Engineer: The target is an MPN domain-containing protein, possibly just one domain of it: MIALEEGHIDEIRQHGERDYPFECCGLMLGRFDGGRKNVVETYPISNAREEAAKRNRFLIRPEELMRGEKRAREQGLDVVGFYHSHPDDRAVPSQYDLEHAWPTYSYIVIAVEKGHAADLRSWQMESDRSRFNEEEITGGLLTPERNNHASHHHHTHAFATVRRRRI

The starting binder is a nanobody, numbered sequentially along its chain: QVQLQESGGGLVEAGGSLRLSCLGSGLISSEFLMGWFRQAPGKEREFVASIRLFFGGTNYADSVKGRFTISRDNAKNTVYLQMSSLKPEDTAVYYCAGNELFEPPVWGQGTQVTVSS

What is the site like?

Analyst: It spans a helical stretch of the target from Pro62 to Arg73, strand residues such as Asp78 and Phe82, and loops bearing Trp102, Tyr105 and Arg129. All structures and binding effects here come from computation, not experiment.

Engineer: The first trial is E31L+E103S. Binder Glu31 in CDR1 has no steady contact, while Glu103 in CDR3 makes a backbone hydrogen bond to target His100. Would the variant bind better or worse?

Analyst: Better, by prediction, so it becomes the parent sequence. Leu31 also lacks steady contact, Ser103 only grazes target Tyr96 and His100, and binder Leu101 gains target Phe82. Shedding two negative charges may help, but neither mutation is isolated.

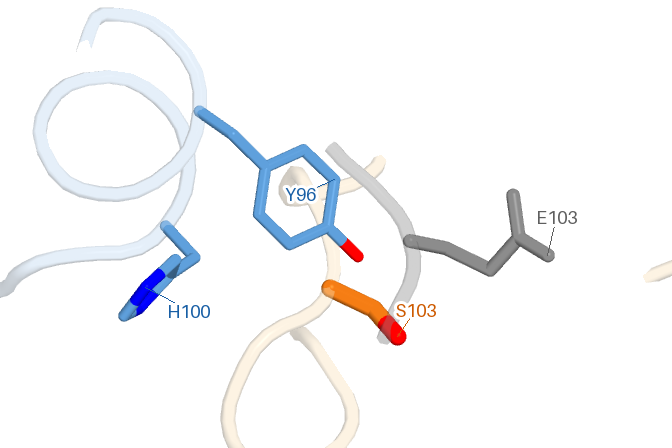
E103S beside target Tyr96 and His100, with the old side chain gray, the new one orange and target residues blue. Here and below, any dashes link polar atoms that lie close in one sampled model; only those that persist from model to model count as bonds in the text.

Engineer: Binder Arg52 in CDR2 forms salt bridges with target Glu69 and Asp78 and hydrogen-bonds to Tyr105. Binder Phe102 lies against target Cys25, Phe58, Ile60 and His100. Does R52Y+F102Y weaken or strengthen binding?

Analyst: It weakens predicted binding greatly, leaving no reliable pose. Tyrosine cannot replace arginine's charge, and an added hydroxyl may crowd Phe102's pocket. Either could be responsible.

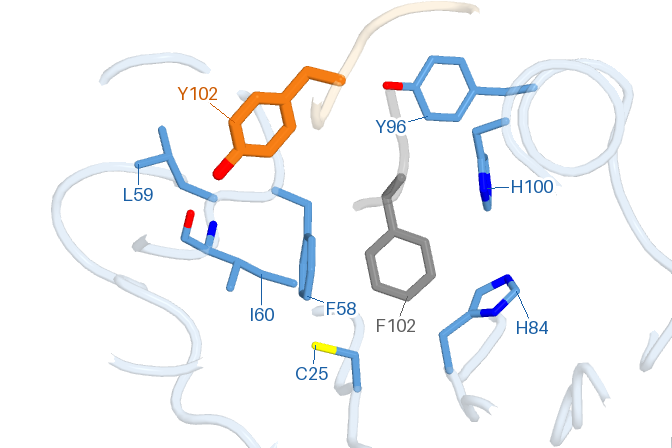
F102Y laid onto the earlier design's pose, near target Cys25, Phe58, Ile60 and His100.

Engineer: Binder Leu53 in CDR2 makes no lasting contact. What happens to binding with L53S?

Analyst: It likely goes up, and the mutation is carried forward. Ser53 merely brushes target Glu69, which explains little. A polar side chain may suit this position better than an unburied leucine.

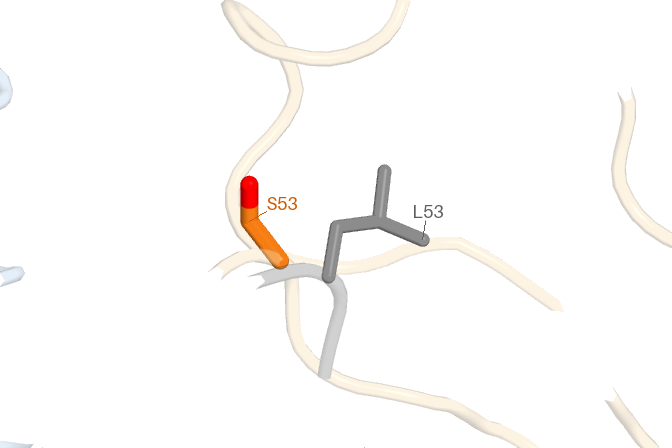
L53S, with no target residue close enough to be drawn.

Engineer: Binder Leu33 in CDR1 rests on target Trp102 and Tyr105, and Gly98 in CDR3 just reaches that tryptophan. Would dropping L33V+G98S mean missing a better binder?

Analyst: No, predicted binding declines sharply. Val33 keeps Trp102 but loses Tyr105, as does the hydrogen bond from binder Asn59, while Ser98 adds no contact. Valine may be too short to span both rings, though the serine could also contribute.

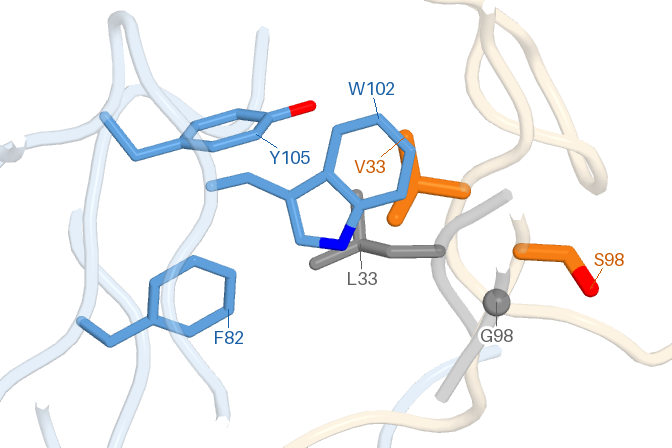
L33V+G98S near target Phe82, Trp102 and Tyr105.

Engineer: Binder Pro104 in CDR3 sits against target Tyr96. Can you tell me whether binding gets worse or better with P104R?

Analyst: Most likely neither, so proline stays. Arg104 trades the Tyr96 contact for a salt bridge with target Glu99, and the gain and loss may cancel.

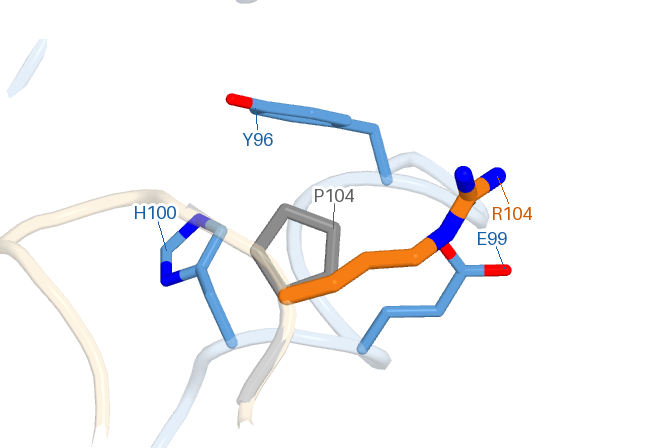
P104R near target Tyr96, Glu99 and His100.

Engineer: In CDR2, binder Phe54 covers target Pro62, Leu65, Met66 and Glu69. Binder Asn59 touches target Phe32 and Thr104 and hydrogen-bonds to Tyr105. Would F54M+N59I bind better or worse than the parent sequence?

Analyst: Far worse, the prediction says. Met54 retains only Met66, and Ile59 touches Tyr105 without the hydrogen bond. A flexible chain probably covers the helix less well than a flat ring, but both mutations remove something.

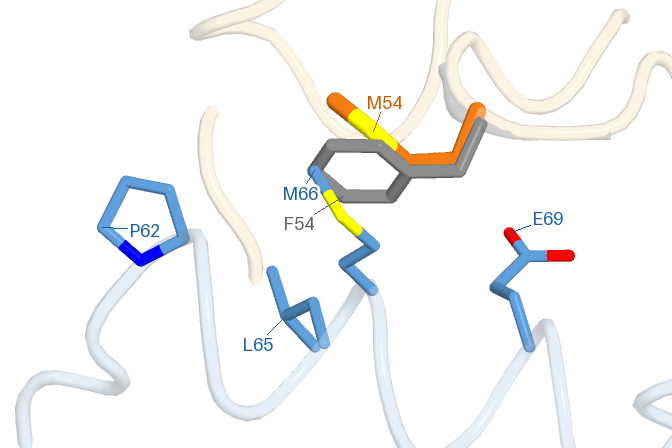
F54M beside target Pro62, Leu65, Met66 and Glu69.

Engineer: Binder Asn99 in CDR3 hydrogen-bonds to target Trp102 and the His100 backbone, and Asn59 has its bond to Tyr105. Does N59L+N99D weaken or strengthen binding?

Analyst: It is predicted to weaken it considerably. Leu59 makes only packing contacts, and Asp99 keeps the Trp102 bond but loses the backbone one. Asparagine's amide can donate a hydrogen bond, which leucine and charged aspartate side chains cannot, so either loss may matter.

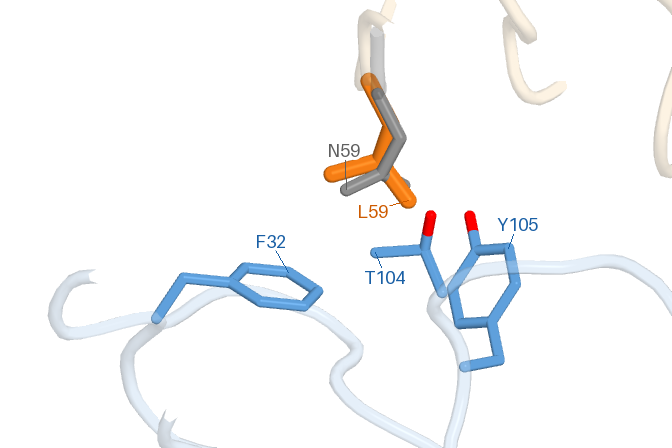
N59L near target Phe32, Thr104 and Tyr105.

Engineer: Binder Arg52 pairs with target Glu69 and Asp78, and Ser53 skims Glu69. What happens to binding with R52D+S53T?

Analyst: It likely falls steeply, and no dependable pose emerges. Aspartate would put a negative charge beside two acids. That makes it the likelier cause, although threonine's effect is not separated.

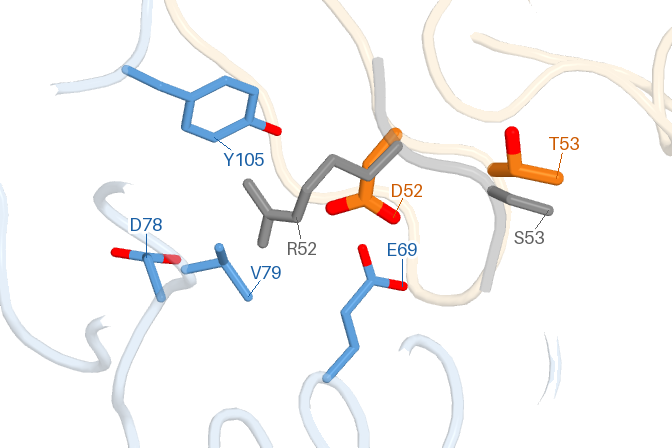
R52D+S53T near target Glu69, Asp78, Val79 and Tyr105.

Engineer: Binder Gly35 in CDR1 lightly touches target Trp102, and Ser103 grazes Tyr96 and His100. If I set G35V+S103D aside, would I miss a better binder?

Analyst: No, expected binding drops heavily, with no trustworthy placement. Valine adds bulk near the tryptophan and aspartate restores a negative charge to CDR3. This trial alone cannot separate them.

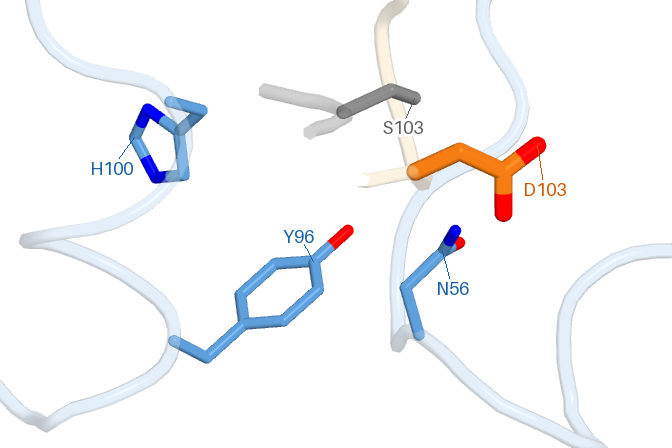
S103D laid onto the earlier design's pose, near target Asn56, Tyr96 and His100.

Engineer: Binder Phe54 lies across the target helix, and Asn99 bonds to target His100 and Trp102. Does binding get worse or better with F54L+N99A?

Analyst: Much worse, most likely. Leu54, like methionine, holds only Met66, and Ala99 touches Trp102 but loses both hydrogen bonds. Hydrophobicity alone seems unable to replace the ring, though alanine may share the blame.

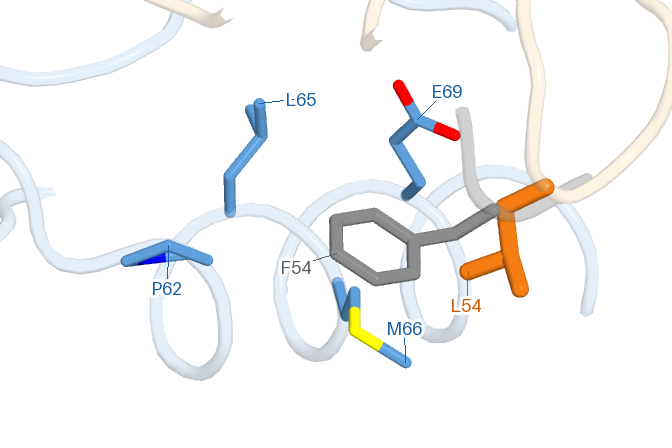
F54L beside target Pro62, Leu65, Met66 and Glu69.

Engineer: Now G35V alone, at the binder glycine bordering target Trp102. Would it bind better or worse than the parent sequence?

Analyst: Far worse in the model, again without a reliable pose. Valine therefore suffices to explain the earlier pair's result, leaving S103D unresolved. Glycine probably leaves room that the tryptophan needs.

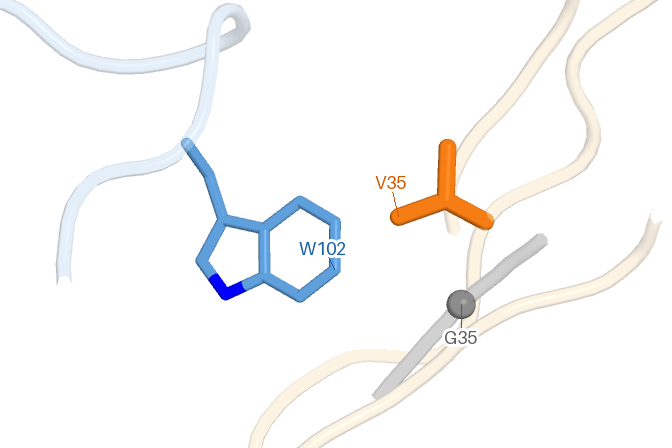
G35V beside target Trp102.

Engineer: Binder Ser53 has only its faint contact with target Glu69. Does S53R weaken or strengthen binding?

Analyst: Neither; predicted binding is steady, and serine stays. Arg53 brushes target Pro62 and Glu69 without forming a salt bridge. This peripheral position seems to accept polar residues of quite different sizes.

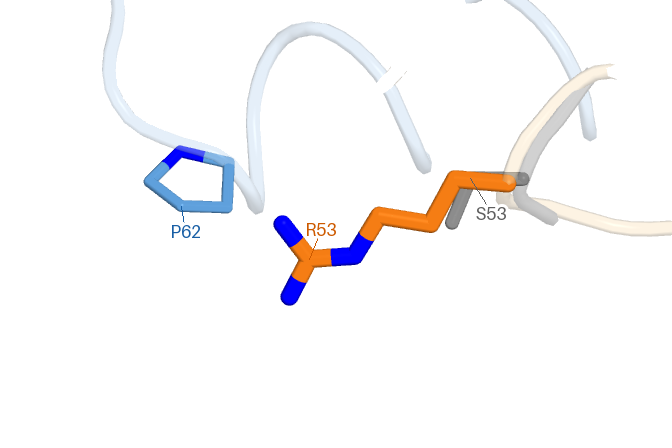
S53R near target Pro62.

Engineer: In CDR3, binder Ser103 grazes target Tyr96 and His100, and Pro105 just reaches Glu99, His100 and Arg129. What happens to binding with S103Q+P105L?

Analyst: It likely goes up, making this the parent sequence. Gln103 hydrogen-bonds to target Tyr96 and the Phe58 backbone. Leu105 nestles against target His100, Trp102 and Arg129, and its backbone bonds to that of Glu99. Glutamine's reach and the backbone NH that proline lacks could both help.

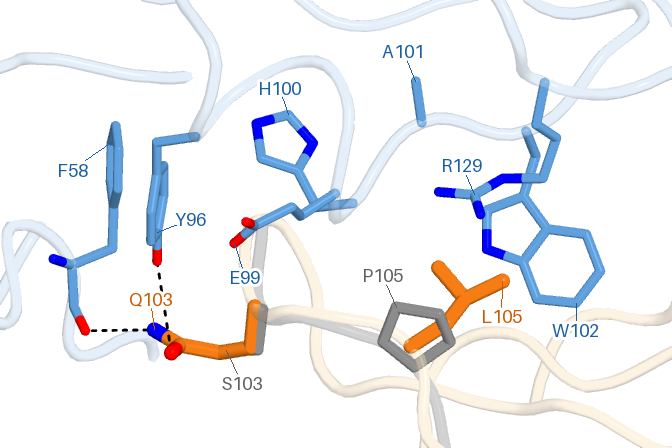
S103Q+P105L among target Phe58, Tyr96, Glu99, His100, Trp102 and Arg129.

Engineer: Binder Leu33 contacts target Trp102 and Tyr105, while Asn59 touches Thr104 and bonds to Tyr105. Would skipping L33I+N59H cost me a better binder?

Analyst: No, it is predicted to bind about the same, so it is not adopted. Ile33 keeps both rings and adds target Phe82. His59 hydrogen-bonds to target Asp78 in place of Tyr105. Keeping the bulk at one position and a polar partner at the other may be enough.

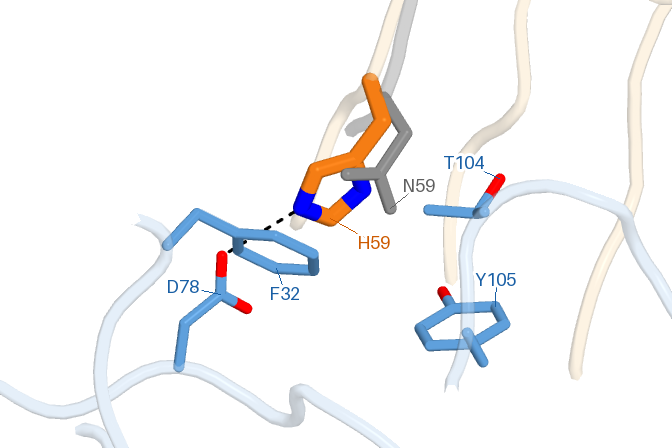
N59H near target Phe32, Asp78, Thr104 and Tyr105.

Engineer: Binder Phe55 in CDR2 lies along target Glu69, Lys70 and Arg73, and Asn99 bonds to His100 and Trp102. Can you tell me whether binding gets worse or better with F55G+N99V?

Analyst: Much worse, most likely, with no credible pose. Glycine removes the ring covering those long side chains, and valine's side chain cannot hydrogen-bond. Either loss could account for it.

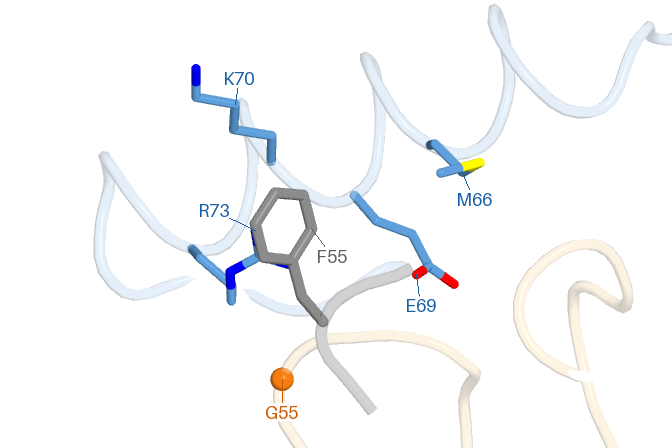
F55G near target Met66, Glu69, Lys70 and Arg73.

Engineer: Which design is best overall?

Analyst: The one carrying E31L+L53S+E103Q+P105L relative to the start. It has a confidently modelled interface and is predicted to bind far better than the starting nanobody: QVQLQESGGGLVEAGGSLRLSCLGSGLISSLFLMGWFRQAPGKEREFVASIRSFFGGTNYADSVKGRFTISRDNAKNTVYLQMSSLKPEDTAVYYCAGNELFQPLVWGQGTQVTVSS

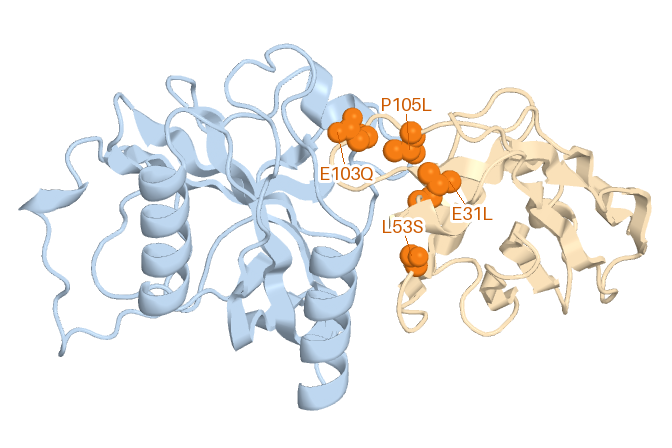
The final complex, with the target pale blue, the binder pale orange and side chains that differ from the start as orange spheres.

Engineer: What does this target want from a binder?

Analyst: The predictions favor enclosing target Trp102 with the binder's framework Phe37 and Phe47, a leucine-sized side chain at position 33, and glycine at 35. In CDR2, they favor Arg52 against the acidic pair, aromatic rings at 54 and 55 along the helix, and a hydrogen-bonding residue at 59. In CDR3, they favor Asn99 for its two hydrogen bonds, Leu101 and Phe102 against the hydrophobic patch around target Ile60 and Phe82, and Gln103 together with Leu105. Binder positions 53 and 104 have some latitude.

The clearest thing to avoid is valine's bulk at binder position 35. Removing the charge at 52, shortening 33, losing the rings at 54 or 55, putting aliphatic residues at 59 and replacing Asn99 also look unfavorable, though that evidence comes from paired mutations.